The target is a carrier domain-containing protein from Sphingobacteriaceae.

Target sequence: MTIKEALTTKAENLSLSSAKVELALYEANFDGATEYNAELQGMQLDLVYVTLLLESISVSEVREDDVSIKFTSDLKGIVSAIMRKWGLVDPFAPARPTVKQKQIW

Starting nanobody, numbered sequentially along the chain: QVQLVESGGGLVQAEGSLRLSCLVSGDYFAFKNMGWYRQAPGKQREFVARINLFGVINYADSVRGRFTISKDNSKKTLYLQMGSLQPEDTAVYYCRLGSLSVYWGQGTQVTVSS

All structures and outcomes here are a model's predictions, and none has been tested by experiment.

Trial 1 makes the swaps Tyr28Met in the binder's CDR1 and Asn58Tyr in CDR2, and the variant ranks lower than the starting design. Neither sequence settles into a reliable pose on the target, so contacts cannot explain the difference. The starting design remains the parent sequence.

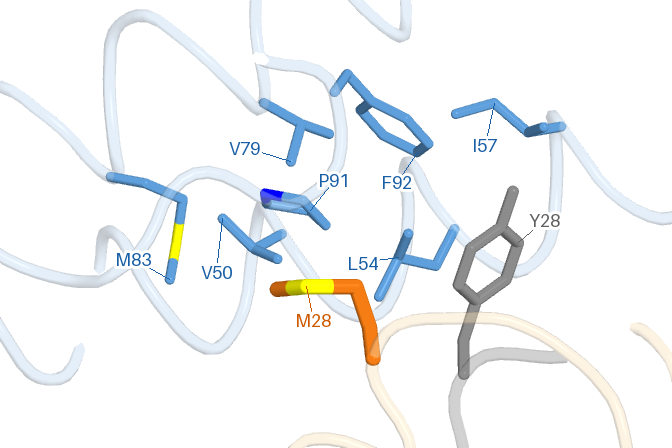
Tyr28Met near the target's Leu54, Ile57 and Phe92, with the old side chain in gray, the new one in orange and target residues in blue. Only one of the repeated predictions is pictured each time, with dashes for its possible hydrogen bonds; only those that persist from model to model count as bonds in the text.

Trial 2 pairs Lys32Arg in CDR1 with Ser101Asn in CDR3. Computed binding goes up sharply, and a well-defined pose emerges. Arg32 rests against the target's Leu54, while Asn101 touches the target's Val59 and makes a backbone hydrogen bond to its Glu55. Both may help anchor the loops on this helix, though their contributions cannot be separated. The variant becomes the parent sequence.

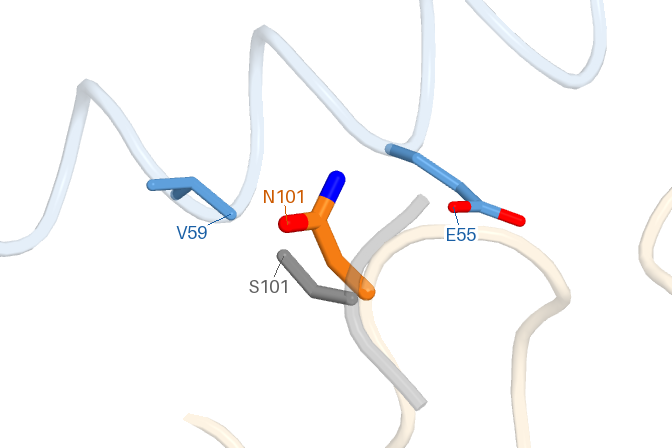
Ser101Asn beside the target's Glu55 and Val59.

With Asp27Pro in CDR1 and Ser99Phe in CDR3, trial 3 ranks far lower. Proline cannot make Asp27's hydrogen bond to the target's Ser58. Phe99 keeps the backbone bond to the target's Glu55 and adds packing against Glu27, Thr51 and Glu55, but the binder's Arg32 leaves the target's Leu54. A bulky, nonpolar ring may be a poor fit between glutamates.

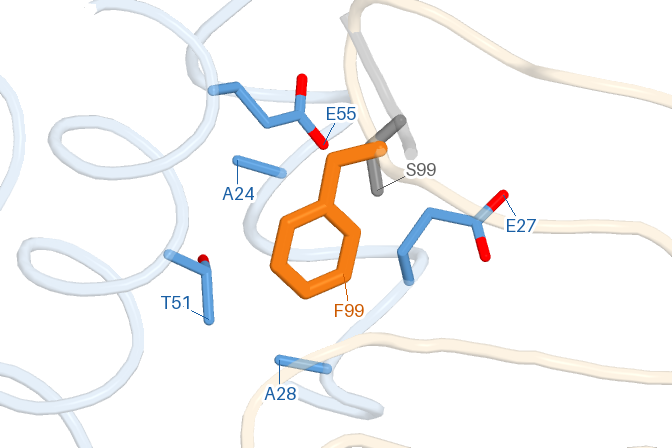
Ser99Phe among the target's Glu27, Thr51 and Glu55.

Trial 4 combines Leu53Ala in CDR2 with Leu100Tyr in CDR3, and computed binding goes down steeply. In the parent sequence, Leu53 lies against the target's Ala28, Leu47, Val48 and Thr51, and Leu100 against its Leu16, Lys20, Leu23 and Leu52. The variant has no dependable pose. Alanine probably underfills one hydrophobic site, tyrosine may crowd the other, and either could be enough.

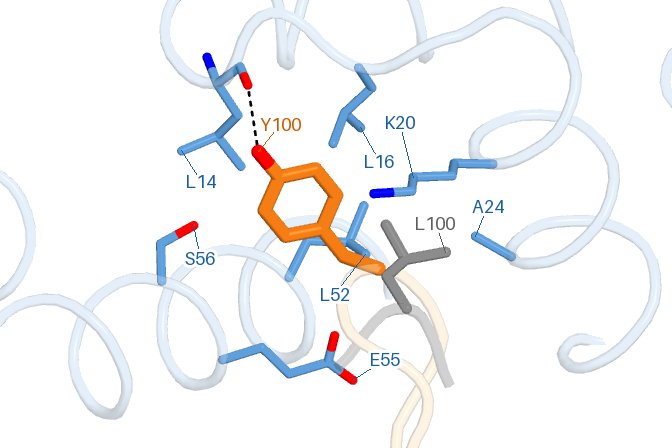
Leu100Tyr with the target's Leu16, Lys20, Leu52 and Glu55.

Trial 5 brings Phe54Glu in CDR2 together with Gly98Ala, Ser99Thr and Leu100Arg in CDR3. It ranks much lower, and the model cannot place it with confidence. The binder's Phe54 had covered the target's Ala28, Phe30, Gln44, Leu47 and Val48. Putting charges on that largely nonpolar patch and at the Leu100 site is the likeliest problem, since burying a charge means stripping away its water. The two subtler swaps cannot be judged here.

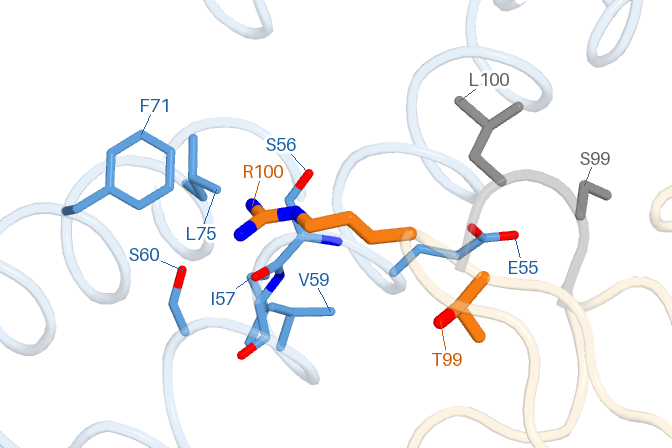
Leu100Arg and Ser99Thr laid onto the parent sequence's pose, near the target's Glu55, Ser56 and Val59.

In trial 6, Arg32Tyr in CDR1 and Arg50Lys in CDR2 send computed binding far down. Tyr32 sits against the target's Glu55 instead of Leu54. Lys50 packs against the target's Tyr26 and hydrogen-bonds to its backbone, where arginine only grazed it. Elsewhere, the binder's Asp27 loses its bond to the target's Ser58, and Leu100 slips off the target's Leu23 and Leu52. These losses seem to outweigh the local gains.

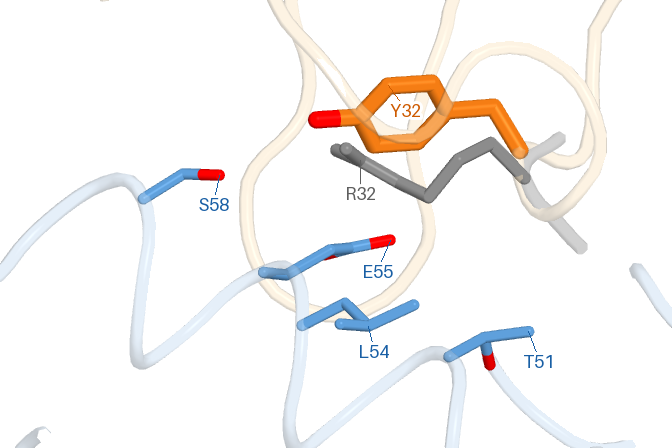
Arg32Tyr near the target's Leu54, Glu55 and Ser58.

Asp27Asn and Ser99Asn make up trial 7, which ranks far below the parent sequence. Asn27 gives up the bond to the target's Ser58, and Asn99 only brushes the target, without serine's backbone bond to Glu55. The binder's Phe31 also loses a backbone bond to the target's Thr51. Asparagine is polar like the residues it replaces, but its charge or shape differs, which may disturb how the loops sit.

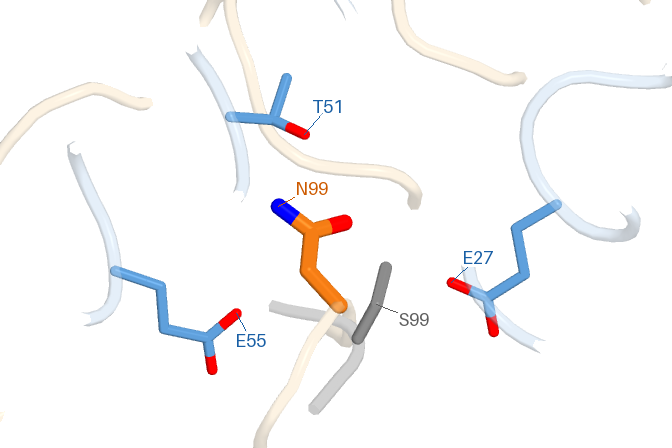
Ser99Asn beside the target's Glu27, Thr51 and Glu55.

Trial 8 tries Val56Thr in CDR2 with Ser99Thr in CDR3, and computed binding goes up. The binder's residue 56 just skims the target's Asn29 either way. Thr99 keeps the backbone bond to the target's Glu55, adds a side-chain hydrogen bond to it, and nestles against Ala24, Glu27 and Leu52. The binder's Arg32 now forms a salt bridge with that same glutamate.

Threonine's hydroxyl and methyl plausibly suit this mixed polar and nonpolar site, although the swap is not isolated. Its presence in trial 5 shows that it cannot rescue every combination. Both threonines pass into the new parent sequence.

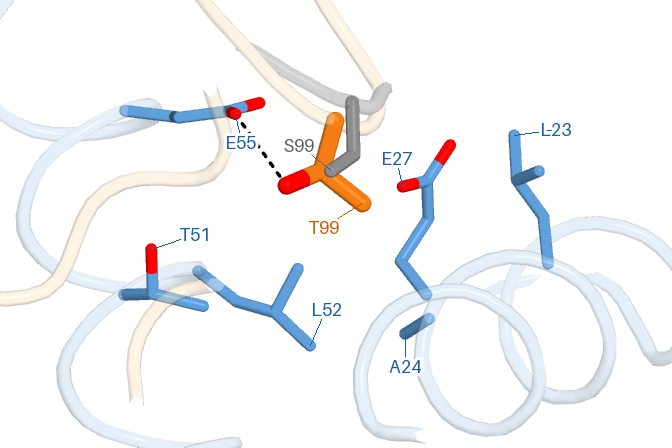
Ser99Thr among the target's Ala24, Glu27, Leu52 and Glu55.

Trial 9, Gly26Thr in CDR1 plus Phe54Tyr in CDR2, ranks lower. Tyr54 still meets the target's Ala28, Leu47 and Val48 but no longer Phe30 or Gln44, so the added hydroxyl may be unwelcome. Thr26 makes no lasting contact, while the binder's neighboring Asp27 leaves the target's Ser58 and approaches its Glu61, a like charge. Losing glycine's flexibility could account for that shift.

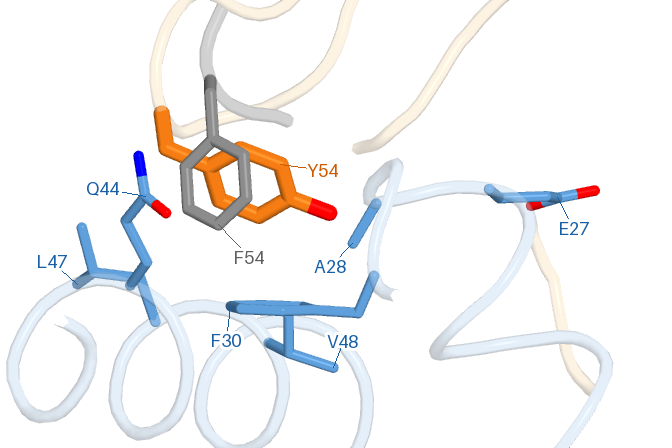
Phe54Tyr with the target's Ala28, Phe30, Gln44, Leu47 and Val48.

When trial 10 introduces Leu53Phe and Gly98Ala, computed binding goes down. Phe53 retains the target's Leu47, Val48 and Thr51 but loses Ala28, and Ala98 gains contact with the target's Glu27. In CDR1, Asp27 again trades its bond to the target's Ser58 for an unfavorable approach to Glu61. Extra bulk at either swapped position may nudge the binder out of place.

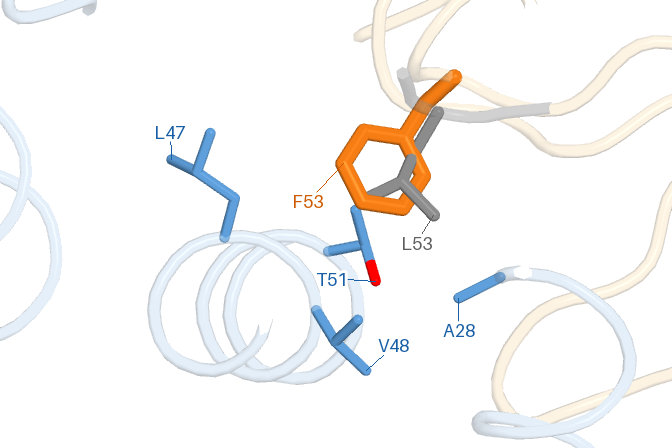
Leu53Phe against the target's Ala28, Leu47, Val48 and Thr51.

Trial 11 changes CDR1 with Tyr28Arg and Arg32Lys, and ranks much lower. Tyr28 had spread over the target's Leu54, Ile57, Ser58 and Phe92 and hydrogen-bonded to Glu61, whereas Arg28 keeps only Leu54 and Phe92. Lys32 hardly reaches the target's Glu55, and the salt bridge disappears. Positive charge alone is apparently not enough there, perhaps because arginine is longer and offers more hydrogen-bond donors.

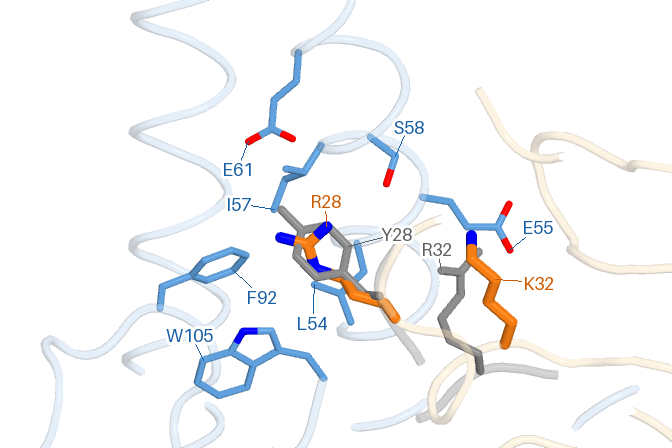
Tyr28Arg and Arg32Lys near the target's Leu54, Glu55, Glu61 and Phe92.

Trial 12 combines Tyr28Val, Arg50Thr, Asn58Tyr and Asn101Asp. Computed binding goes down. Val28 touches the target's Leu54, Pro91 and Phe92 but misses Ile57, Ser58 and Glu61, and the binder's Thr50 and Tyr58 make no stable contact. Asp101 keeps asparagine's contacts while placing a negative charge beside the target's Glu55, which loses its salt bridge to the binder's Arg32. Repulsion is one plausible cause among several.

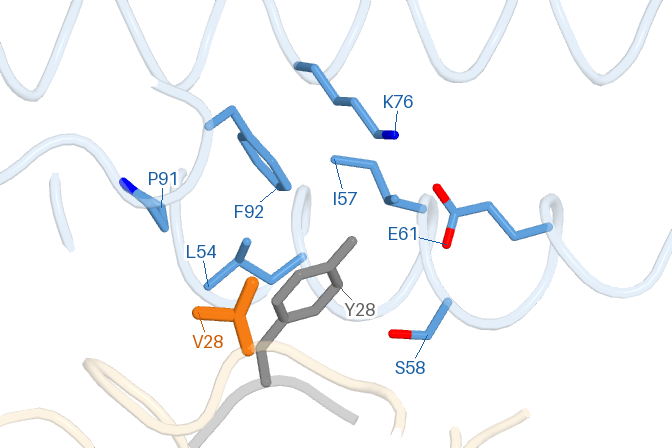
Tyr28Val with the target's Leu54, Ile57, Pro91 and Phe92.

Phe31Asp in CDR1 and Arg50Ser in CDR2 leave trial 13 ranked far lower. Phe31 had packed against the target's Leu47 and Met83 and made a backbone bond to Thr51, while Asp31 merely grazes the target's Leu54. Ser50 bonds to the backbone of the target's Glu27, but the whole pose shifts. A carboxylate probably cannot occupy the ring's hydrophobic site.

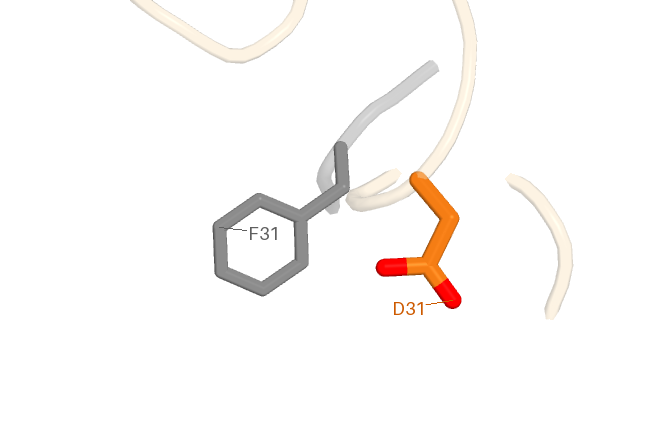
Phe31Asp with the old binder laid onto the new pose, and no target residue near enough to draw.

In trial 14, the swaps are Asn33Lys in CDR1 and Asn52Tyr in CDR2, and computed binding goes down a long way. Asn33 had lightly touched the target's Glu27 and Thr51, and Asn52 had hydrogen-bonded to the backbone of that glutamate. No reliable pose remains. There may be too little room for larger side chains, even a lysine whose charge complements glutamate.

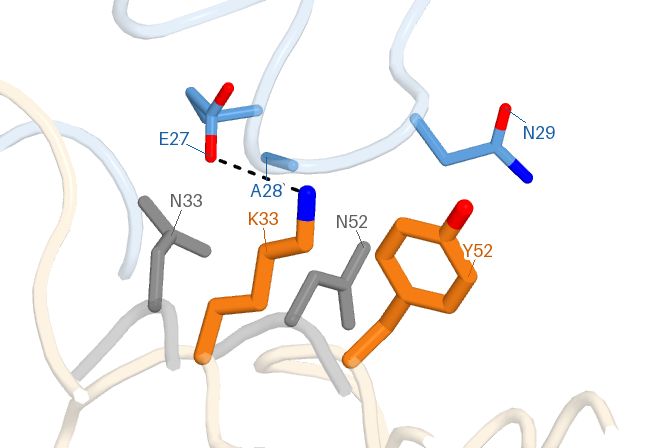
Asn52Tyr and Asn33Lys beside the target's Glu27, Ala28 and Asn29.

Trial 15 carries Phe31Gly and Arg50His and ranks lower. Gly31 preserves the backbone bond to the target's Thr51 but has no side chain to cover Leu47 and Met83. His50 gains a hydrogen bond to the target's Glu27, which seemingly does not compensate. The decline is milder than in trial 13, consistent with an empty hydrophobic site costing less than a charged one, though the accompanying swaps differ.

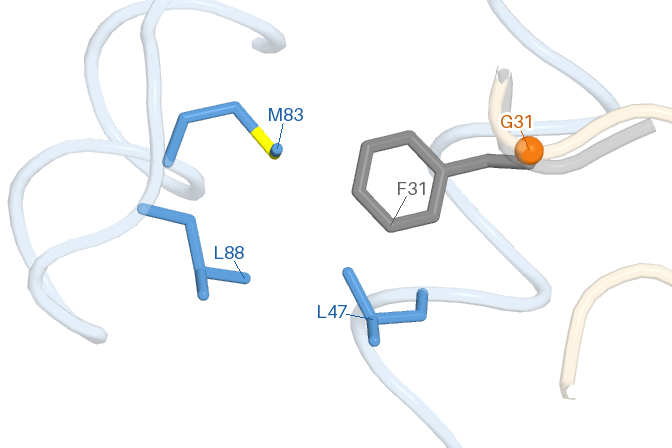
Phe31Gly near the target's Leu47, Met83 and Leu88.

With Tyr28Leu in CDR1 and Arg96Ser in CDR3, trial 16 sends computed binding sharply down. Leu28 holds the target's Leu54 and Phe92 but lacks tyrosine's wider contacts. Ser96, short and neutral, cannot replace arginine's salt bridge to the target's Glu27, and the bridge from the binder's Arg32 to the target's Glu55 also goes. Leaving both glutamates without these partners is probably costly.

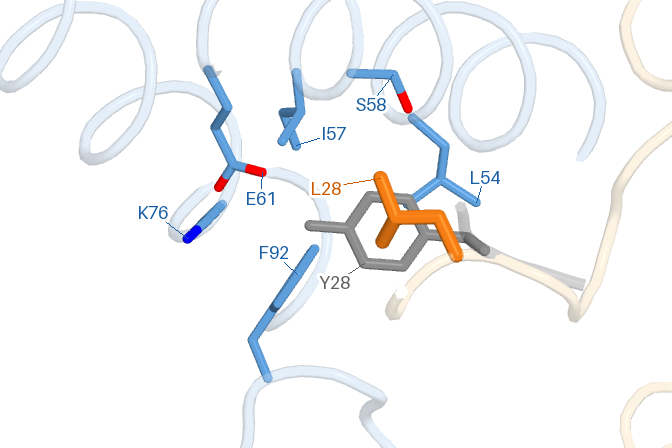
Tyr28Leu with the target's Leu54, Ile57, Glu61 and Phe92.

Trial 17 joins Asp27Pro with Tyr28Gln and ranks far lower. Pro27 has no sustained contact, Gln28 retains only the target's Leu54, and the binder's Arg32 again loses its salt bridge. Proline may constrain CDR1 awkwardly, while a flexible polar side chain seems a poor substitute for a ring beside the target's Phe92.

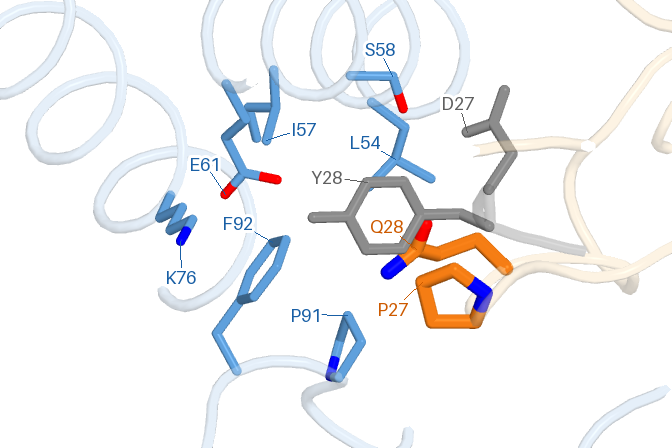
Tyr28Gln and Asp27Pro near the target's Leu54, Ser58, Glu61 and Phe92.

Trial 18 makes the swaps Tyr28Phe, Leu53Ile, Ile57Thr and Leu100Val, and it ranks higher. Phe28 lies against the target's Leu54, Pro91 and Phe92, giving up Ile57, Ser58 and the bond to Glu61. Ile53 keeps only the target's Leu47, and the binder's residue 57 stays clear of the interface. Val100 loses the target's Leu23 but keeps Lys20, Leu52 and the backbone bond to Glu55.

Meanwhile, the binder's Phe31 moves from the target's Leu47 onto Val50 and Leu54. Arg32 exchanges its salt bridge for a hydrogen bond to the target's Ser58, which Asp27 releases. The contacts do not clearly explain the gain, though each swap at the interface stays hydrophobic and similar in size. All four are kept.

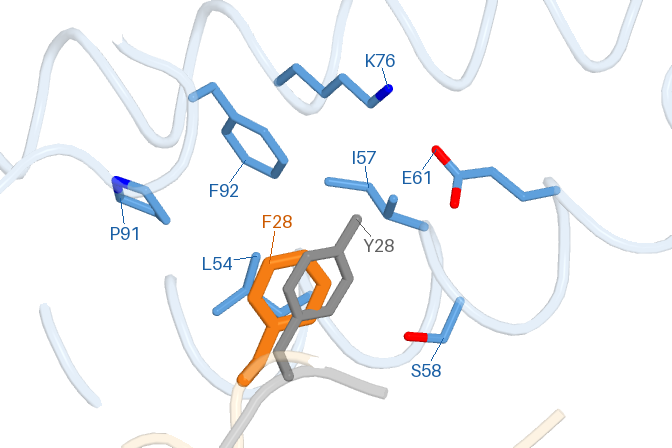
Tyr28Phe with the target's Leu54, Pro91 and Phe92.

This variant is the best overall, ranking far above the start with a confidently predicted interface. It carries Tyr28Phe, Lys32Arg, Leu53Ile, Val56Thr, Ile57Thr, Ser99Thr, Leu100Val and Ser101Asn.

Final sequence: QVQLVESGGGLVQAEGSLRLSCLVSGDFFAFRNMGWYRQAPGKQREFVARINIFGTTNYADSVRGRFTISKDNSKKTLYLQMGSLQPEDTAVYYCRLGTVNVYWGQGTQVTVSS

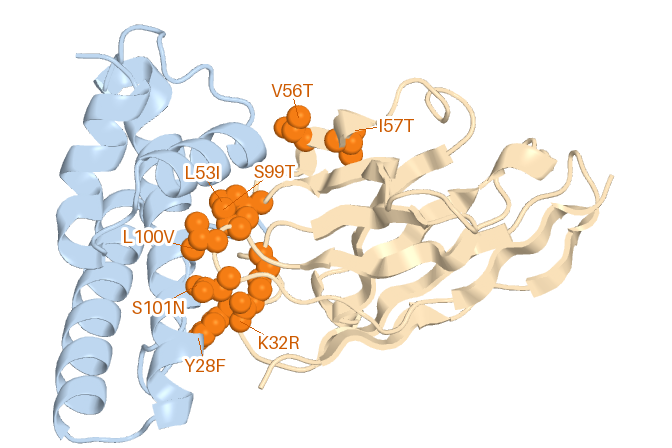
The whole final complex, with the target in pale blue, the binder in pale orange and side chains that differ from the start as orange spheres.

Because swaps always come in groups, preferences at single positions are inferences. The predictions favor aromatic rings at binder positions 28 and 31, the first over the target's Leu54, Pro91 and Phe92 and the second over its Val50, Leu54, Met83 and Trp105. They favor leucine or isoleucine at binder position 53 and phenylalanine at 54, around the target's Leu47 and Val48, and leucine or valine at 100, against the target's Lys20 and Leu52.

The polar contacts center on the target's Glu27 and Glu55. In the final model, the binder's Arg50 and Arg96 form salt bridges with Glu27, with compact Asn33 and Asn52 alongside. The binder's Thr99, Val100 and Asn101 hold Glu55 through backbone hydrogen bonds, with threonine adding its hydroxyl. Arginine is favored at binder position 32, within reach of the target's Glu55 or Ser58.

The predictions argue against charges at the hydrophobic sites, an acid beside the target's Glu55, proline at binder position 27, and bulky side chains at binder positions 33, 52 and 99. They also disfavor stripping down the nonpolar anchors or replacing the interface arginines, even when the substitute gains a hydrogen bond of its own.